Q: The target is a rhodanese domain-containing protein from Deinococcus: MTQKIEPDELQHLQTQHNQPLIVDVRSEEEYLAGHVPGAIHIPLADLASRIGDLPQQTIVPYCNMFHPGSSRGEQARDLLQSHGLDARVLEGGFQGWKKAGLPVEEEL

The starting antibody Fv, numbered sequentially along each chain, is: VH: QVHLVQSGAEVKEPGSSVTVSCKASGGSFRKDYISWVRQAPGQGLEWMGGISPSTRLVTSAQRFQGRVTFTADESTTTVYMDLSSLRSDDTAVYYCARGKKTRSKGIYGIIITGFDSWGQGTLVTVSS VL: EIVMTQSPATLSLSSGERATLSCRASRSSIFPVAWYQQKPGQAPRLLIYDASKRATGFSARFAGSGSGTEFTLTISSLQSEDSAIYYCQQLFYNYPWTFGQGTKVEIK

A model of the two together, with the target as the first chain:
Amino acid sequence: MTQKIEPDELQHLQTQHNQPLIVDVRSEEEYLAGHVPGAIHIPLADLASRIGDLPQQTIVPYCNMFHPGSSRGEQARDLLQSHGLDARVLEGGFQGWKKAGLPVEEEL
Amino acid sequence: QVHLVQSGAEVKEPGSSVTVSCKASGGSFRKDYISWVRQAPGQGLEWMGGISPSTRLVTSAQRFQGRVTFTADESTTTVYMDLSSLRSDDTAVYYCARGKKTRSKGIYGIIITGFDSWGQGTLVTVSS
Amino acid sequence: EIVMTQSPATLSLSSGERATLSCRASRSSIFPVAWYQQKPGQAPRLLIYDASKRATGFSARFAGSGSGTEFTLTISSLQSEDSAIYYCQQLFYNYPWTFGQGTKVEIK
Repeated sequence: MTQKIEPDELQHLQTQHNQPLIVDVRSEEEYLAGHVPGAIHIPLADLASRIGDLPQQTIVPYCNMFHPGSSRGEQARDLLQSHGLDARVLEGGFQGWKKAGLPVEEEL
Repeated sequence: QVHLVQSGAEVKEPGSSVTVSCKASGGSFRKDYISWVRQAPGQGLEWMGGISPSTRLVTSAQRFQGRVTFTADESTTTVYMDLSSLRSDDTAVYYCARGKKTRSKGIYGIIITGFDSWGQGTLVTVSS
Repeated sequence: EIVMTQSPATLSLSSGERATLSCRASRSSIFPVAWYQQKPGQAPRLLIYDASKRATGFSARFAGSGSGTEFTLTISSLQSEDSAIYYCQQLFYNYPWTFGQGTKVEIK
């Protein structure tokens, strides 16, 4: 099972009819300041109680991916996978997405 | 206020293609999601897909895969729907519509919560 | 694919009566439902977004409610100008974003 997805691959899949569900597991303030286009926001602490609401398709959780060790994005992936969902963490997180020069969505 | 103006009615032969344009004004075109919905005579509404103009990201209903293409031209603030291999059951009014982005409290984050501006519709008639 | 089932197909009422329109999703979701009003020869018009929020230009007579699989549109005092076909639509992340088949509201 693929454990991660690169930013350019994720953008490519966004053009497909069964596009991945992108889940920003960061804080609300981080989400509103900028996020991957089309991402919904479920902070990691709330994810377990919301798994039943998620669609049966590839889910791509992400955080900032700016630290050593286990990230919130990787923890979200592991939680989703433990419930039988196809989850892949965004490589490099939001920082990796921006570094790839990809579009960012902000508060309305 | 976003205002959407579509190209005029078309009469097409089976097997041909049609392009319907949708010009947007009065809004931030780059930030919009423009969707296409069709309605056969006397029938309900059928979502076809859409495009985000700034990213060119395209979504489409599976039943139209391989036949429909959505494109956007930022310089003219116009989106296009191209439907190929036309057949008689493609006869319909085709609407473009803008997705309303809302910070939903009961849903997580900024999402599309409805289509709040609609073009006037374009009748495409497929006849032999 | 999510099927949206509307009932009744036709609702014939007198002016001033309360209209209740139902919309059922084949699958539960936390994502939004919208309602549209369409009069003959016109494009659909957004009436309710995000399940319960009323669009600009519609009076407080119109109210949307519901969650999960069951959604309701009520018109508290039916007026002659409310004669139209009403459609619900799910925007439950997964494509396609399907509409119900419509409920025609008629004034006797």

All structures and binding effects here come from computational prediction, not laboratory measurement.

What does heavy Leu57Gln with light Tyr93His do?

A: Predicted affinity is essentially unchanged. In CDR-H2, heavy Gln57 only grazes target Gln14, where leucine packed. In CDR-L3, light His93 preserves tyrosine's packing along target Gln19, Pro20 and Leu21 and still hydrogen-bonds to the backbone there. The starting design remains the baseline.

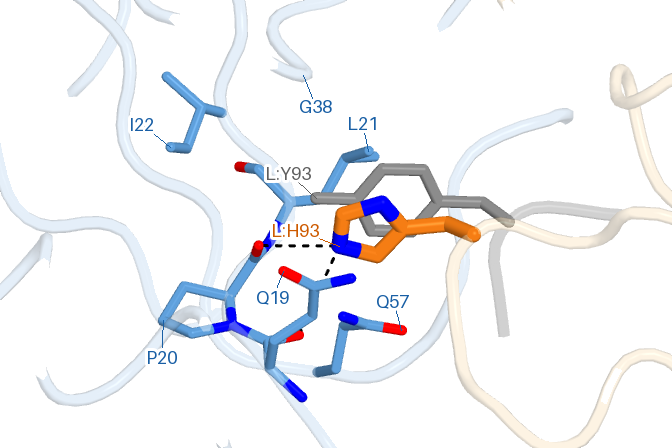
Light Tyr93His near target Gln19, Pro20 and Leu21, with the old side chain gray, the new orange and the target blue. Here and below, any dashes link polar atoms that lie close in one sampled model; the text follows the consensus of the predictions, so the two can differ.

Q: And light Tyr93His with heavy Val58Ala?

A: The predicted effect is neutral, so neither is kept. Heavy position 58 in CDR-H2 is peripheral with either residue. Light His93 hydrogen-bonds to target Gln19 and Gln57, suggesting that a smaller polar ring can replace tyrosine.

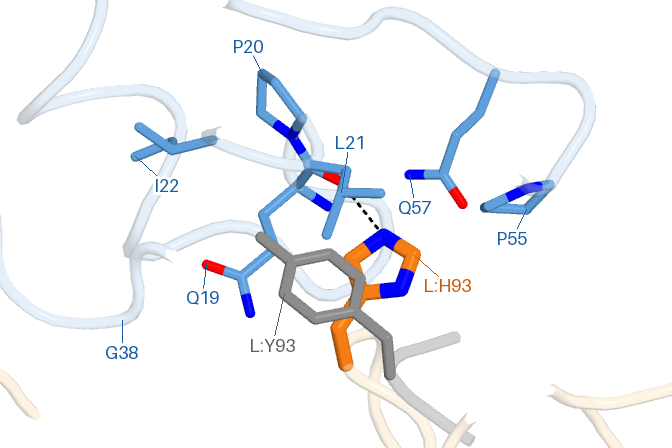
Light Tyr93His among target Gln19, Leu21 and Gln57.

Q: What about heavy Tyr108Gln/Ile110Arg in CDR-H3?

A: Predicted affinity falls sharply, and no reliable pose emerges. Heavy Tyr108 lay against target His41, Ile42 and Arg50, and heavy Ile110 against target Leu32, Glu107 and Leu108. Replacing both with flexible polar side chains probably removes important packing.

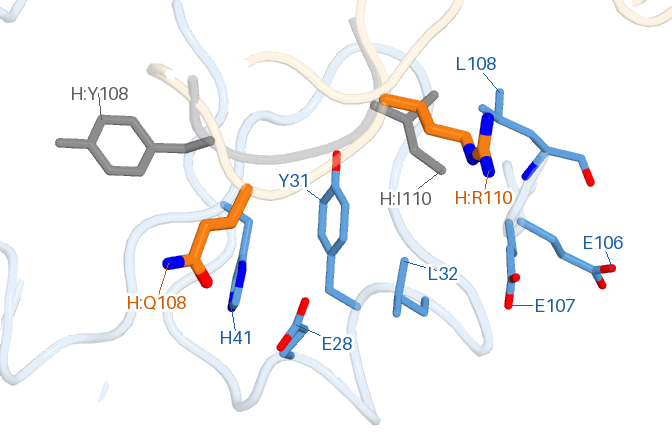
Heavy Tyr108Gln/Ile110Arg laid onto the baseline pose, near target Tyr31, Leu32 and His41.

Q: How does heavy Ile110Val with light Pro96Val compare?

A: Predicted affinity rises, and this becomes the baseline. Heavy Val110 retains the backbone hydrogen bond to target Tyr31 and packing on Leu108, but releases Leu32 and Glu107. Light position 96 in CDR-L3 makes no lasting contact either way. The pose shifts, bringing heavy Leu57 onto target Pro37 and loosening heavy Tyr108. The contacts don't clearly explain the gain or say which substitution supplies it.

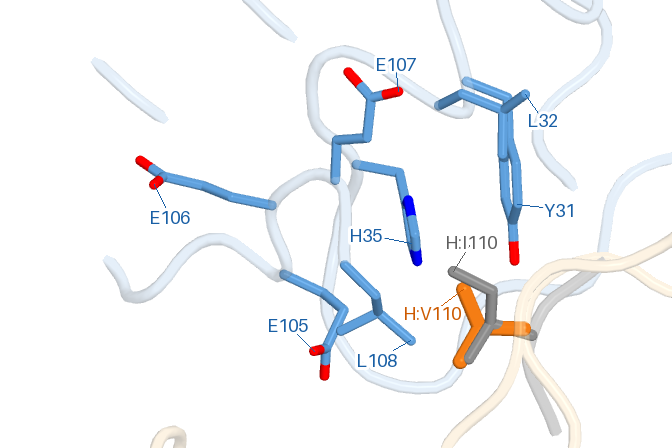
Heavy Ile110Val near target Tyr31, Leu32 and Leu108.

Q: What happens with heavy Leu57Phe/Tyr108Asp?

A: The variant is far inferior by the score and has no dependable pose. Heavy Leu57 rested on target Pro37, while heavy Tyr108 brushed target Tyr31, Ile40 and His41. Aspartate may be too short and charged for that surface, though the bulkier phenylalanine could also contribute.

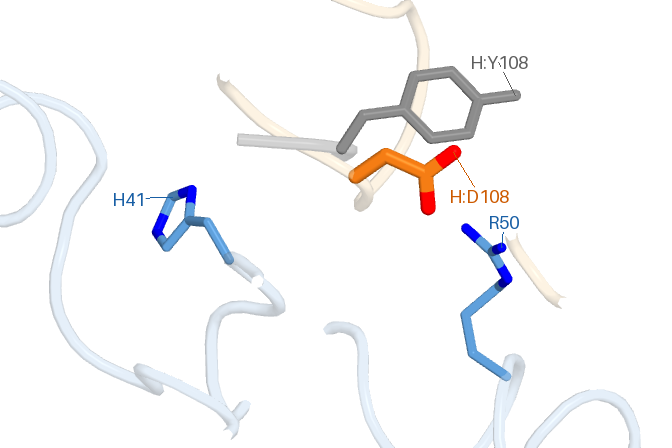
Heavy Tyr108Asp near target His41 and Arg50.

Q: And light Phe31Asn/Phe92Ile?

A: The predicted effect is negative. Light Phe31 in CDR-L1 skimmed target Ile40, and light Phe92 in CDR-L3 skimmed target Pro55; neither replacement holds a contact. The rings may help position the binder, since heavy Leu57 also leaves target Pro37.

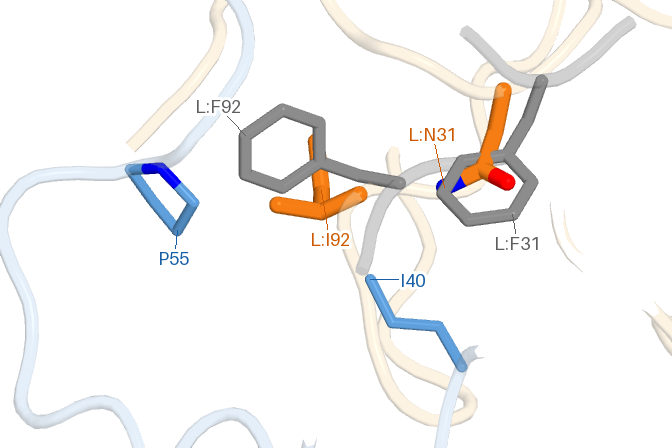
Light Phe31Asn/Phe92Ile with target Ile40 and Pro55.

Q: What does heavy Gly106Trp/Val110Phe do?

A: Predicted affinity falls steeply. Heavy Phe110 packs against target Leu32 and Glu107 but loses valine's backbone hydrogen bond to Tyr31. Heavy Trp106 merely grazes target Arg50, where glycine grazed Glu28. The added bulk may distort CDR-H3.

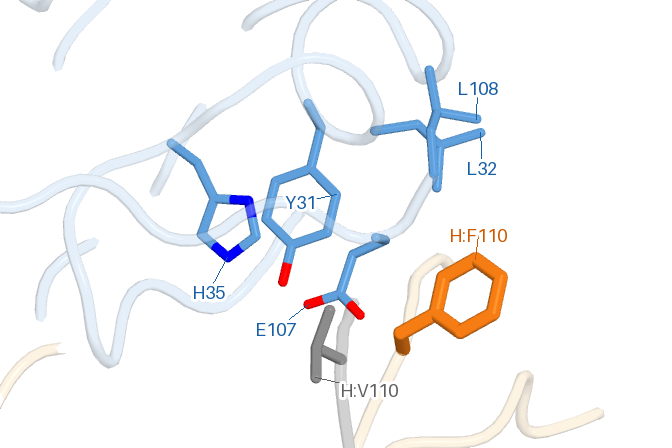
Heavy Val110Phe near target Tyr31, Leu32 and Glu107.

Q: How about heavy Leu57Ala with light Asn94Asp?

A: By the score it is much inferior, and the pose moves. Heavy Ala57 gives up the packing on target Pro37. In CDR-L3, light Asn94 hydrogen-bonded to the backbone of target Gln19 and Pro20, whereas aspartate only brushes target Gln57. Aspartate lacks the amide's hydrogen-bond donor, which may explain the lost bonds.

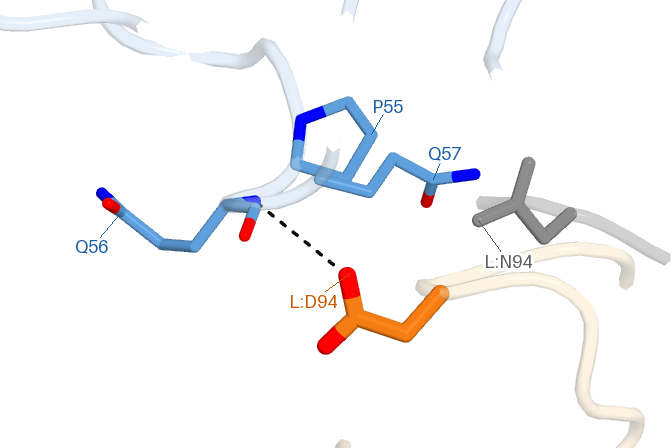
Light Asn94Asp near target Pro55, Gln56 and Gln57, with the old binder laid onto the new pose.

Q: And heavy Thr59Asn/Thr102Ser?

A: Predicted affinity falls. Heavy position 59 in CDR-H2 stays at the fringe of target Gln19, and heavy Ser102 in CDR-H3 loses a faint contact with target Leu108. Other contacts reshuffle, leaving no clear explanation.

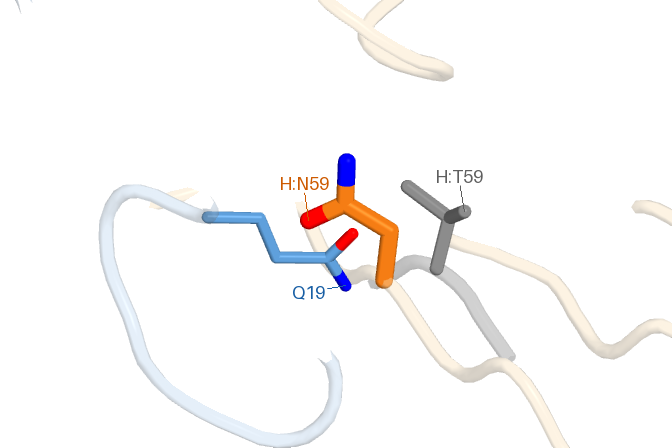
Heavy Thr59Asn beside target Gln19.

Q: What comes of heavy Ser52Arg/Ile107His?

A: The predicted effect is positive, and both join the baseline. In CDR-H2, heavy Arg52 forms a salt bridge with target Glu105, which serine scarcely reached. In CDR-H3, heavy His107 brushes target His41 and Arg50, where isoleucine had no steady contact. As the pose shifts, heavy Lys101 pairs with target Glu107 and heavy Tyr108 regains its starting backbone hydrogen bond with target His41. Better charge matching is plausible, but neither substitution is tested alone.

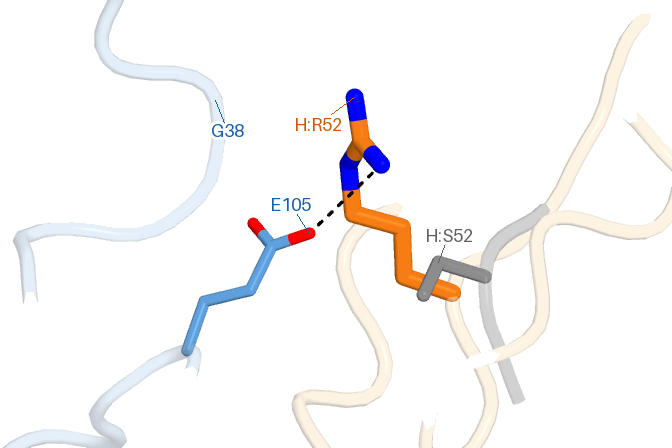
Heavy Ser52Arg near target Glu105 and Gly38.

Q: What about heavy Thr55Arg with light Ile30Val?

A: Predicted affinity falls greatly, with no trustworthy pose. Heavy Thr55 in CDR-H2 sat against target Pro37 and Pro103, and light Ile30 in CDR-L1 against target Asp53. Arginine may be too large beside the prolines, despite the nearby glutamates, and valine may weaken the other contact.

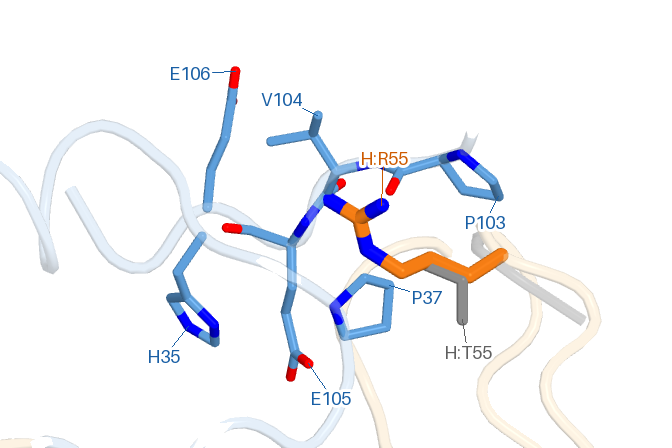
Heavy Thr55Arg laid onto the baseline pose, near target Pro37, Pro103 and Glu105.

Q: And heavy Arg52Lys with light Tyr95Phe?

A: The score puts it level with the baseline, which stays. Heavy Lys52 preserves the salt bridge to target Glu105, so either positive residue seems to serve. In CDR-L3, light Phe95 still packs on target Gln19; tyrosine's hydrogen bond to the target Gly38 backbone appears dispensable.

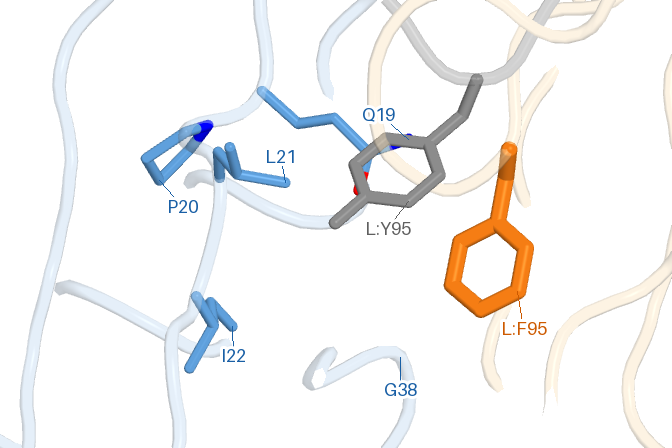
Light Tyr95Phe near target Gln19 and Gly38.

Q: How does heavy Leu57Met with light Tyr93Asn fare?

A: It is inferior by the score. Heavy Met57 holds target Pro37 but loses Gln14. Light Asn93 trades ring packing on target Pro55 and Gln57 for hydrogen bonds to Gln19 and Gln57. Since histidine was tolerated earlier, a ring may matter here, although methionine could share the cost.

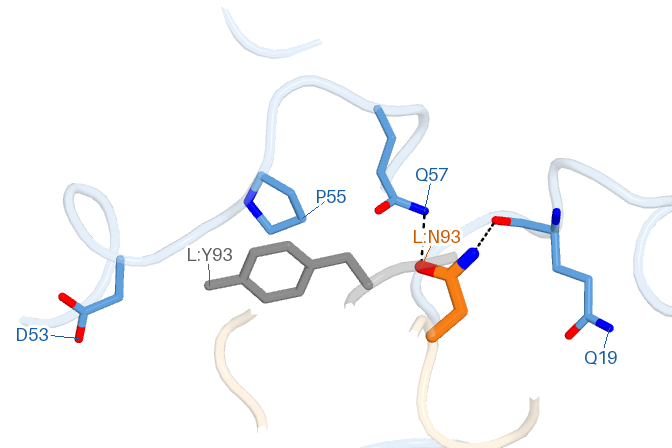
Light Tyr93Asn among target Gln19, Pro55 and Gln57.

Q: What follows from heavy Gly109Ala with light Ile30Tyr?

A: The predicted effect is strongly negative. Heavy Ala109 in CDR-H3 presses on target Tyr31 and His41, which glycine only brushed. Light Tyr30 leaves target Asp53 for Ile40, Ile42 and Arg50, and hydrogen-bonds to the His41 backbone. These new contacts seem to displace heavy Tyr108, which loses its hold on target His41 and Ile42. Heavy Lys101 also loses its salt bridge to target Glu105.

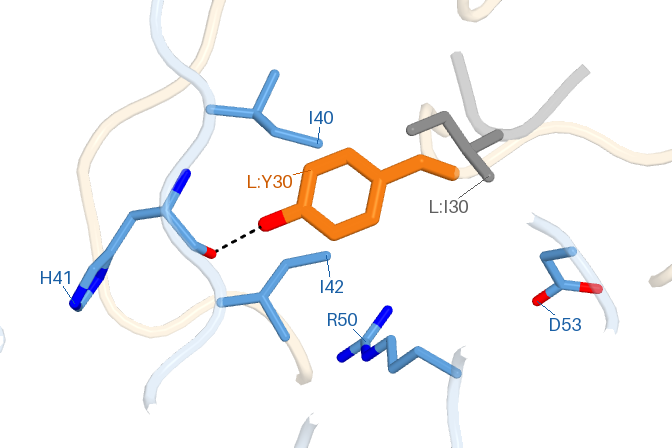
Light Ile30Tyr near target Ile40, His41, Ile42 and Arg50.

Q: And heavy Leu57Tyr/Val110Thr?

A: Predicted affinity falls. Heavy Tyr57 retains packing on target Gln14 and Pro37 and adds a hydrogen bond to Gln19. Heavy Thr110 keeps the backbone bond to target Tyr31 but no longer packs against it. Exchanging valine's methyl for a hydroxyl may cost more than the new bond returns.

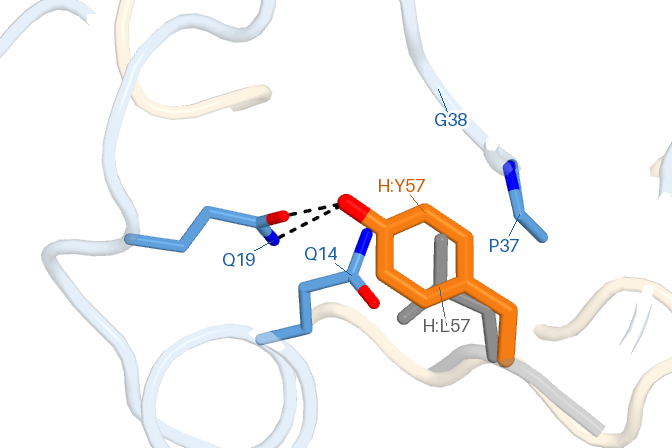
Heavy Leu57Tyr near target Gln14, Gln19 and Pro37.

Q: What about heavy Val110Asp with light Tyr95His?

A: This variant is markedly inferior by the score. Heavy Asp110 keeps valine's contacts but puts negative charge beside target Glu107, probably causing repulsion. Light His95 still packs on target Gln19 and loses the Gly38 hydrogen bond, a loss tolerated with phenylalanine. That points toward aspartate without isolating it.

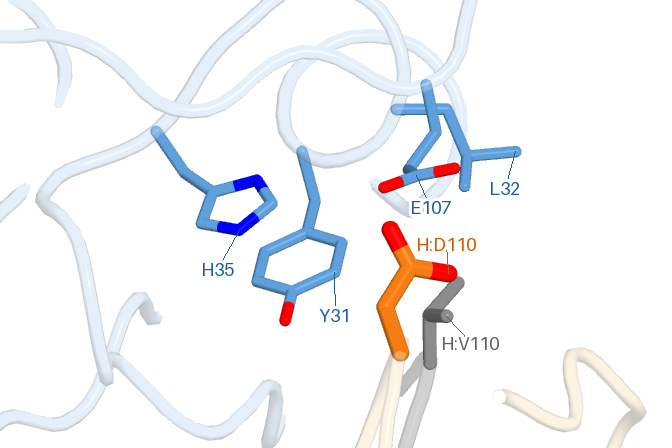
Heavy Val110Asp near target Tyr31 and Glu107.

Q: Which design is best overall?

A: The one carrying heavy Ser52Arg/Ile107His/Ile110Val and light Pro96Val. It is far superior to the start by the score, with moderate confidence in its predicted interface.

Its sequence is: VH: QVHLVQSGAEVKEPGSSVTVSCKASGGSFRKDYISWVRQAPGQGLEWMGGIRPSTRLVTSAQRFQGRVTFTADESTTTVYMDLSSLRSDDTAVYYCARGKKTRSKGHYGVIITGFDSWGQGTLVTVSS VL: EIVMTQSPATLSLSSGERATLSCRASRSSIFPVAWYQQKPGQAPRLLIYDASKRATGFSARFAGSGSGTEFTLTISSLQSEDSAIYYCQQLFYNYVWTFGQGTKVEIK

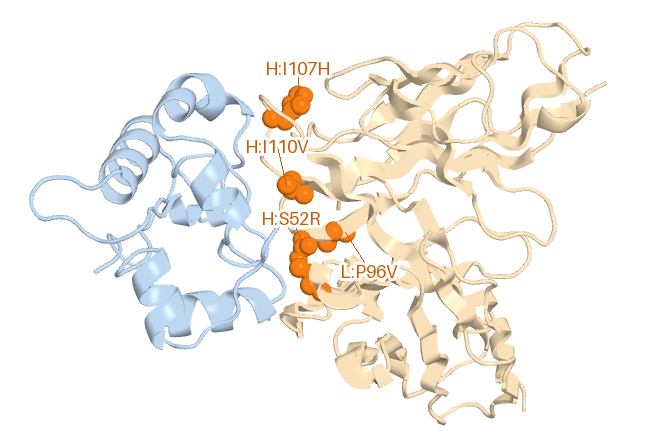
The final complex, with the target pale blue, the binder pale orange and side chains differing from the start as orange spheres.

Q: What does this target want from a binder?

A: The predictions favor positive side chains facing its acidic residues: arginine or lysine at heavy 52 for target Glu105, heavy Lys101 for Glu105 and Glu107, and heavy Arg103 for Glu28. In CDR-H3, they favor heavy Tyr108 lying across target Ile40, Ile42 and Arg50 and pairing with the His41 backbone, glycines at heavy 106 and 109, and a compact hydrophobic residue at heavy 110 beside target Tyr31.

Around that center, heavy Thr55 and Leu57 cover target Pro37, light Ile30 meets target Asp53, and light Phe31 meets target Ile40. Rings suit light 93 and 95, near target Gln57 and Gln19 respectively.

Because substitutions came in pairs, individual preferences remain inferences. The predictions discourage charged, polar or aromatic residues at heavy 110, replacing heavy Tyr108 with a nonaromatic polar residue, aspartate at light 94, and added bulk at heavy 55 or light 30. New contacts seem to offer little when they displace CDR-H3.